Substitutions in a minibinder against Nocardia RNA polymerase subunit beta

A phenylalanine on a target helix marked one side of the binding site, beside a patch of largely nonpolar strand residues and loops carrying arginines. The target was a sequence from Nocardia DNA-directed RNA polymerase subunit beta, possibly a single domain, and the binder was an 87-residue helical protein. All structures and effects on binding were computed rather than measured.

Target sequence: MSALDPSSYTATQEALARCRRYRKEHGLYGVVDSALGRIMLEIGAVGAVTMPADLGKKVCDRLKSGQRCGPVIAHPRSGRWTFLTGPTDDSYLDMSLFSDLFSECAAVALPGSHIVLPSPTDEHNGYRAWICPPIGDFRPDLGEVVSATRECRVH

Starting binder: MEEEEKEEAADEFLKRIQKAMENYKDKGDEEDELKKIEKEFKKYVKKMSKEEKLRVLQSLFEALFMTDDIKINDLLQAQLAILVKLQ

Predicted structure:
């Protein structure tokens, strides 16, 4: 009995190779979830903010104008973008902050939770794509992205 | 008779929504259960302790970042908004 069909085995190997590049080139220490064929990243040293794509376009443009836009992932099937940031900590466990961000359907990823990075299979199947690919290890501070998000919500 | 075992409101809610999301993905016809859960969520939240609300918040946040379905995402967003607003 084979453990996996050939397409599942190939997808896992491609995800592992991409995961190694993320670690080596960008300091993104993901792990492959072979059951789901996805690259999982634990939030902590890397933070994340998610929001609807329309708001994400505005936030991305604002960050780019200051040359502070880091990696941004699109999730077309849920209509959302995820902004990768520098480290997060317990100060972002603030219900007032959560309430304010939720007025725009935005959220900060909690420490110890996980997000999904684009794998080659995800890209091929339209589940995830880089809007702004990582360049080196640059990521704006979490606070910069949160501030940009708040500034863009009225526009 | 048996040891007292009361499920926390958070556990009951999380089991129910997880099963509904799985059935929705597998069958595509379980949207009615998702809508029912959305309507009942305030009732669950009122039964939750502060610690339970935090645990549900963490679970819903993780699901929000993990889902690839816009209807499930909309459901999670609405529940997160309710949970946060009732603080």
């Amino acid at each position: 009995m084979s453990a996996l069909d050939p397409s599942s085995y190939t997808a896992t190997q491609e995800a592992l190779a991409r995961c190694r590049r993320y670690r080596k080139e960008h300091g993104l220490y993901g792990v492959v979830d072979s059951a789901l064929g996805r690259i999982m990243l634990e939030i902590g040293a890397v933070g994340a903010v998610t929001m609807p794509a329309d708001l994400g376009k505005k936030v991305c443009d604002r960050l780019k104008s200051g040359q502070r836009c880091g990696p941004v992932i699109a999730h077309p099937r849920s209509g959302r973008w995820t902004f990768l940031t520098g480290p997060t900590d317990d100060s972002y466990l603030d219900m007032s902050l959560f309430s304010d961000l939720f007025s725009e359907c935005a959220a900060v990823a909690l420490p110890g939770s996980h997000i999904v990075l684009p794998s080659p299979t995800d890209e091929h199947n339209g589940y995830r794509a880089w809007i702004c690919p990582p360049i080196g290890d640059f990521r704006p501070d979490l606070g910069e992205v949160v501030s940009a998000t708040r500034e863009c919500r009225v526009h | 008779m048996e040891e007292e075992e009361k499920e926390e409101a958070a556990d009951e809610f999380l089991k129910r929504i997880q099963k509904a999301m799985e059935n929705y993905k597998d069958k595509g016809d379980e949207e009615d259960e998702l809508k029912k859960i959305e309507k009942e969520f305030k009732k669950y939240v009122k039964k939750m302790s502060k610690e339970e609300k935090l645990r549900v918040l963490q679970s819903l946040f993780e699901a929000l970042f993990m889902t690839d379905d816009i209807k499930i995402n909309d459901l999670l967003q609405a529940q997160l908004a309710i949970l946060v607003k009732l603080q």

The starting design met the target through its third and fourth helices and their connecting loop. Each variant was made from, and compared with, the best design so far.

Following E62S+L64G, the complex showed greatly impaired predicted binding. In the binder's third helix, Glu62 had grazed target Ser113 and His114, and Leu64 had rested against target Arg80. The variant could not be placed reliably. Glycine removes the side chain and tends to weaken helices, a possible cause, although the two effects were not separated.

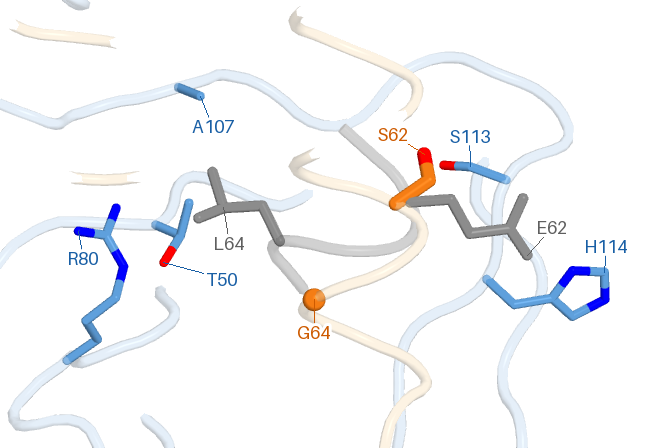
E62S+L64G near target Arg80, Ser113 and His114, with old side chains in gray, new ones in orange and target residues in blue. The close-ups each come from a single predicted structure, whose polar contacts are dashed; the discussion ignores those that don't recur across predictions.

For F65Y, predicted binding declined. Binder Phe65, in the third helix, had sat among target Val49, Thr50, Thr82, Val108, Ala109 and Ile115. Tyrosine lost the contacts with Val49 and Val108, suggesting that this largely nonpolar pocket accommodated the added hydroxyl poorly.

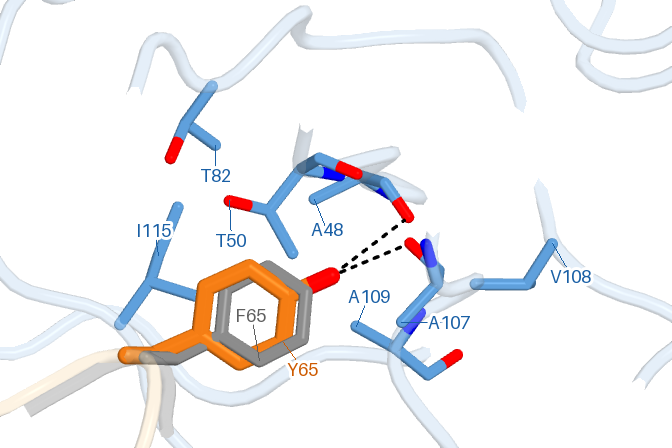
F65Y among target Thr50, Thr82, Val108, Ala109 and Ile115.

The L80W variant was predicted to bind less strongly than the starting design. Leu80, in the binder's fourth helix, had lain against target Phe102. The larger indole may have crowded that ring, but the variant's placement was too uncertain to tell.

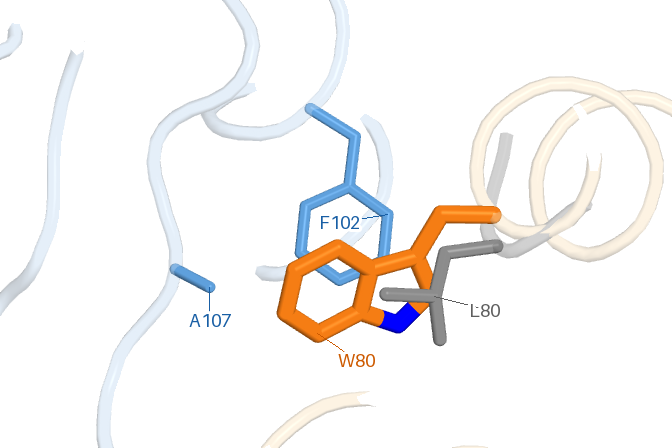
L80W beside target Phe102 and Ala107.

With L64D+Q77R, modelled binding was severely impaired. Binder Leu64 had contacted target Arg80, and Gln77 in the fourth helix had contacted target Cys105. Both became charged, and no dependable arrangement of the complex emerged. Aspartate might have paired with Arg80, but any such benefit did not rescue the combination.

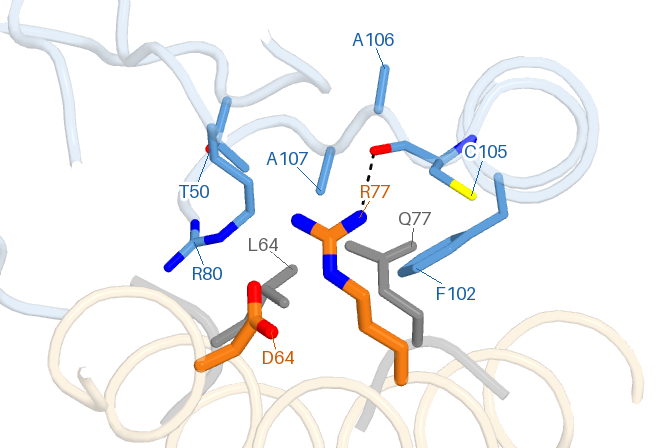
L64D+Q77R near target Arg80, Phe102 and Cys105.

Predicted binding fell sharply for E62R+D68I. Binder Asp68, in the connecting loop, had leaned on target Tyr127 and formed a salt bridge with target Arg128, which isoleucine cannot do. The charge at position 62, near target Ser113 and His114, was also reversed. No reliable binding geometry was obtained, and either change could have contributed.

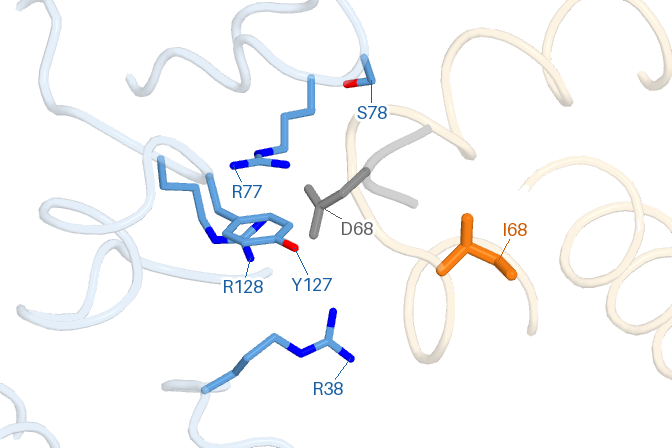
D68I near target Tyr127 and Arg128, with the variant laid onto the earlier design's pose.

The D68E variant was expected to bind more weakly than the starting design. Glutamate retained both the contact with target Tyr127 and the salt bridge to Arg128, so the contacts did not explain the decline. The shorter aspartate may simply have fitted the binder's loop better.

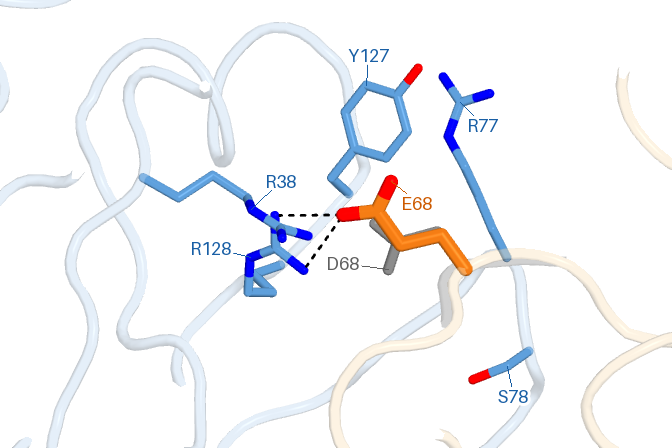
D68E beside target Tyr127 and Arg128.

After Q58I+F65I, the complex showed much poorer predicted binding. Gln58 in the binder's third helix had touched target Leu110, while Phe65 had occupied the strand pocket. The variant found no well-defined position on the target. Isoleucine, smaller and branched near the backbone, may have filled the pocket poorly, though its effect was not isolated.

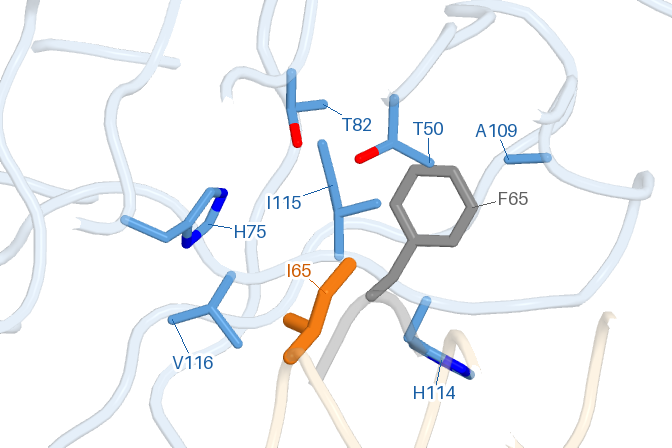
F65I near target Thr50, Thr82, Ala109 and Ile115.

For L57I+M66L, predicted binding rose, and this became the best design so far. In the binder's third helix, residue 57 moved from target Phe98 to Phe102. Residue 66 kept its backbone hydrogen bond to target Arg38 but exchanged Met40 and Val116 for His114 and Ile115.

The binder also shifted, bringing its Leu54 against target Ser99 and Phe102 and its Arg55 against Met95. Binder Phe61, Ile70 and Leu80 lost contact with target Leu110, Ser78 and Phe102, respectively. Both substitutions preserved hydrophobicity while changing shape, so the gain may have reflected a better overall seating.

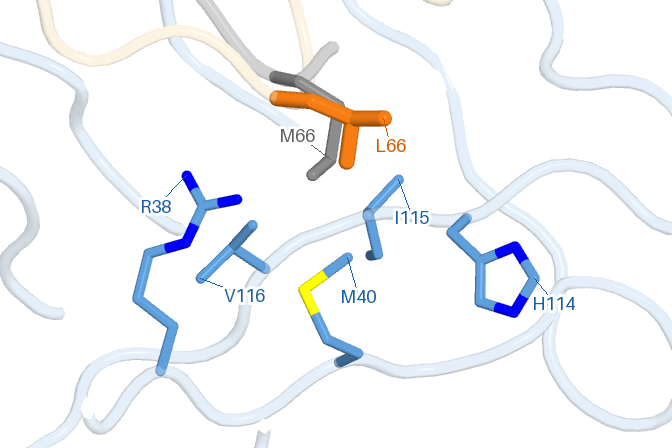
M66L near target Arg38, Met40, His114, Ile115 and Val116.

The Q77P variant was predicted to bind far less strongly than the best design so far. Binder Gln77 had by then been hydrogen bonded to the backbone of target Ser78. Proline could not supply that bond and probably distorted the fourth helix, consistent with the lack of a credible modelled complex.

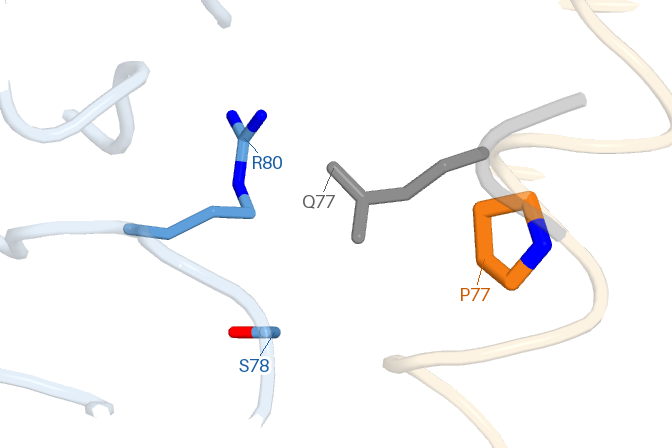
Q77P near target Ser78 and Arg80, with the variant laid onto the earlier design's pose.

Following I57M+L80F, computed binding was impaired. Binder Met57 reached target Met95 and Phe98 as well as Phe102, whereas Phe80 only brushed Phe102 and Cys105, where leucine had made no steady contact. The binder shifted, regaining contacts with target Ser78 and Cys105 but losing those recently made by its Leu54 and Arg55. Wider contact at one position thus did not ensure a better interface.

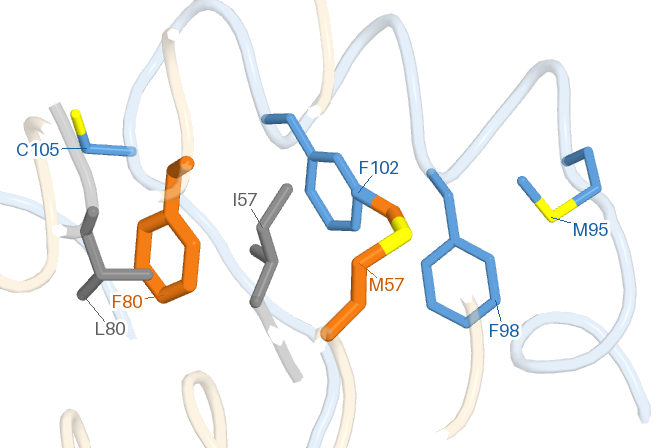
I57M+L80F beside target Met95, Phe98, Phe102 and Cys105.

Predicted binding increased with A81K, which was carried forward. Ala81 in the binder's fourth helix had made no steady contact, whereas lysine lay against target Phe102. Its long aliphatic stem could plausibly cover the ring while leaving the charge solvated. The binder moved again: Leu54 left target Ser99 and Phe102 for Met95, Arg55 lost Met95, and Phe61 and Leu64 gained target Phe98 and Phe102, respectively.

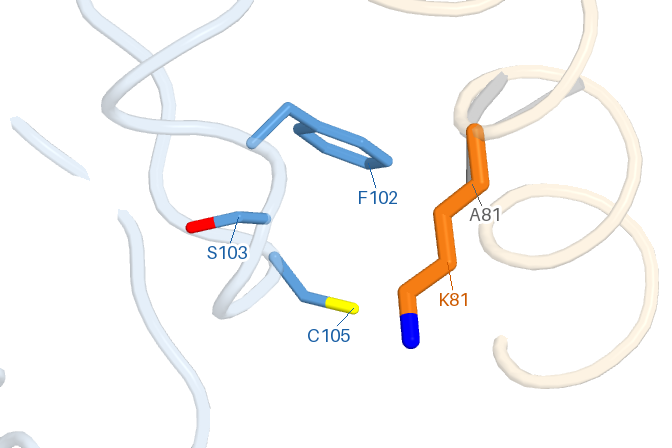
A81K beside target Phe102, Ser103 and Cys105, with the old binder laid onto the new pose.

The L54R+F61Y variant was expected to bind much less strongly than the best design so far. In the third helix, Arg54 lost the contact leucine had made with target Met95, while Tyr61 still met target Phe98, Phe102 and Ala107. Binder Leu64 also left target Arg80 and Phe102, and binder Asn73 lost its hydrogen bond to Arg80. Replacing a nonpolar contact with a charge may have been costly, but the hydroxyl could also have contributed.

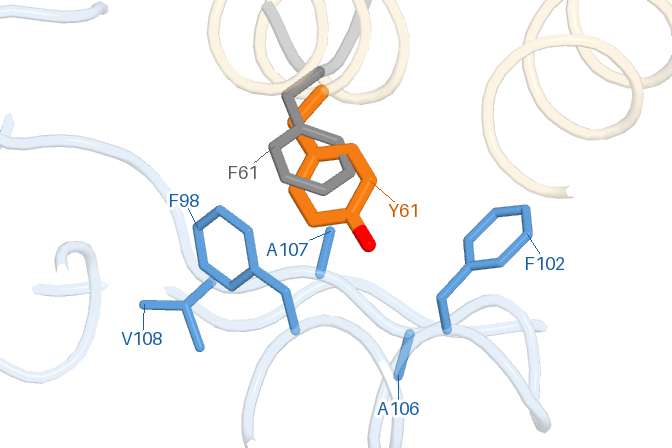
F61Y beside target Phe98, Phe102 and Ala107.

With F61D+L75F, the complex showed improved predicted binding, and both substitutions were kept. Binder Phe61 had pressed against target Phe98, Phe102 and Ala107, whereas aspartate only skimmed Phe102 and the stretch from Ala107 to Leu110. Position 75, in the fourth helix, had no steady target contact before or after.

Binder Ile57 gained target Phe98 and Phe102, and Gln58 gained Leu93. Meanwhile, binder Leu64 and Gln77 left Phe102, and Gln77 lost a hydrogen bond to target Arg80. Removing the ring may have let neighbouring residues settle, but an effect of Phe75 within the binder could not be excluded.

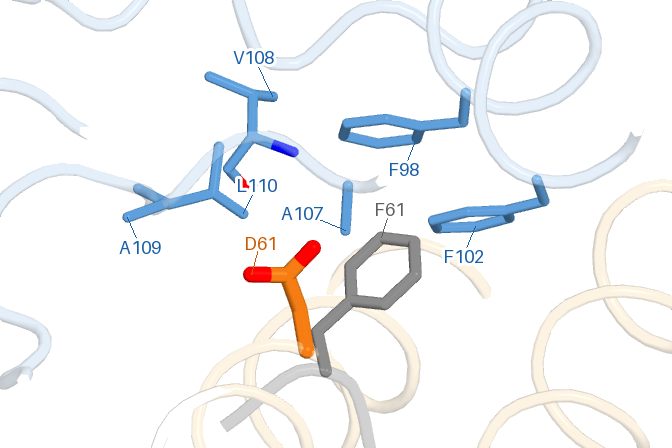
F61D near target Phe98, Phe102, Ala107 and Leu110.

For D61K+I70S, predicted binding was essentially unchanged, and the pair was not adopted. Binder Lys61 contacted target Phe98 and Ala107 and hydrogen bonded to the Val108 backbone. At the start of the fourth helix, Ser70 kept the backbone hydrogen bond to target Arg77 but lost isoleucine's contact with Ser78. Other contacts were also exchanged, so gains and losses may have cancelled.

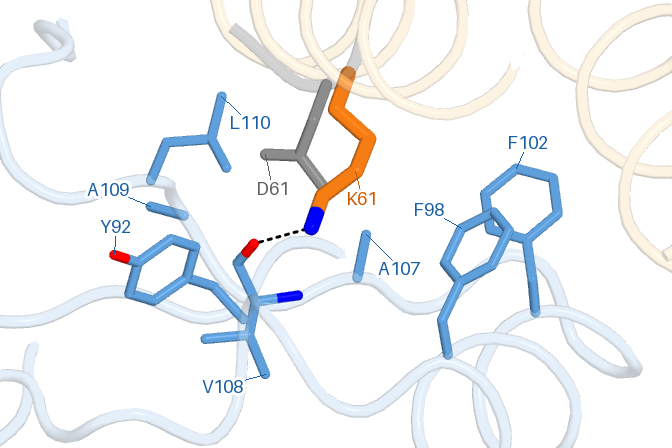
D61K near target Phe98, Ala107 and Val108.

The F65L variant was predicted to bind far more weakly than the best design so far. Leucine retained target Thr50, Ala109 and Ile115 but no longer reached Ala48, Val49, Thr82, Ala107 or Val108. Hydrogen bonds from binder Glu62 and Ile70 to the target backbone also disappeared. Hydrophobicity alone appeared insufficient, with the pocket favoring the size and flat shape of a phenyl ring.

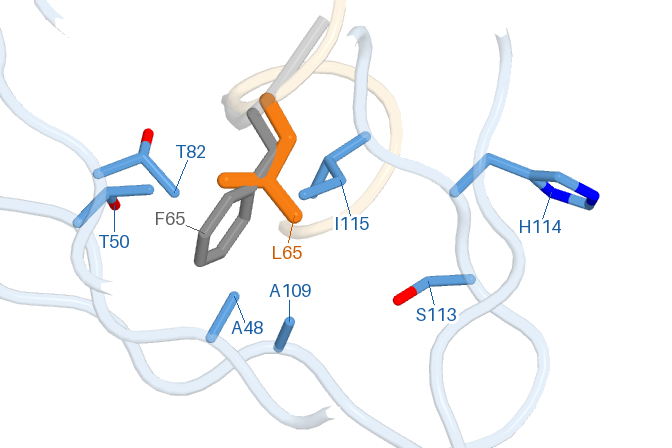
F65L among target Ala48, Thr50, Thr82, Ala109 and Ile115.

Following I17T+E62K, modelled binding remained about the same, and neither substitution was kept. Position 17, in the binder's first helix, made no steady target contact in either form. Lys62 still touched target Ser113 but lost the hydrogen bond to the His114 backbone. Binder Lys53 gained target Met95, while Phe65 and Leu66 lost target Thr82 and Ile115, respectively. This tolerance suggested that the earlier large declines involving position 62 owed more to the accompanying L64G and D68I.

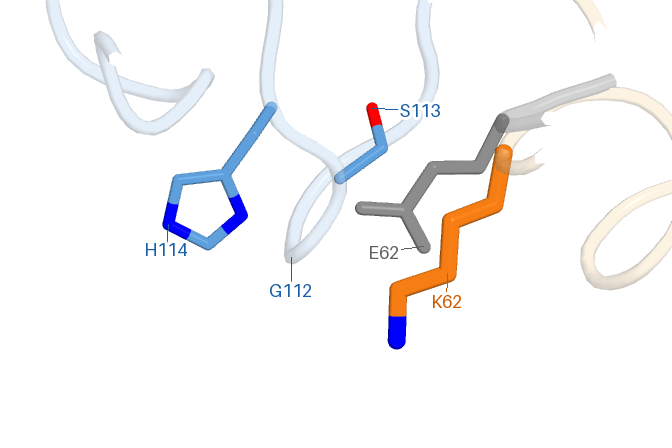
E62K beside target Gly112, Ser113 and His114.

The best design overall carried L57I+F61D+M66L+L75F+A81K. Its interface was modelled with confidence, and it was predicted to bind far better than the starting design.

Final binder: MEEEEKEEAADEFLKRIQKAMENYKDKGDEEDELKKIEKEFKKYVKKMSKEEKLRVIQSLDEALFLTDDIKINDFLQAQLKILVKLQ

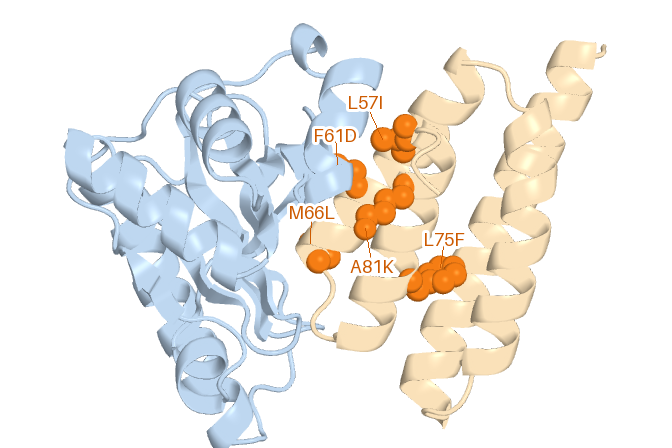
The whole final complex, with the target in pale blue, the binder in pale orange and side chains that differ from the start as orange spheres.

The predictions most clearly favored phenylalanine at binder position 65, filling the target's strand pocket, and aspartate at 68, paired with target Arg128. They also favored aliphatic cover over target Met95, Phe98 and Phe102, supplied by binder Leu54, Ile57, Leu80, Val84 and the stem of Lys81, with Leu66 against target Ile115. Binder Leu64, Ile70 and Asn73 held the target's Arg77 to Arg80 region, although none was varied alone. Position 61 did not need an aromatic ring, and position 62 appeared to accept either charge.

The predictions argued against tyrosine or smaller aliphatic residues at 65, even a longer acid at 68, large aromatics at 80 and proline at 77. Glycine or aspartate at 64 and arginine at 54 were also disfavored, with less certainty because each appeared only alongside another substitution.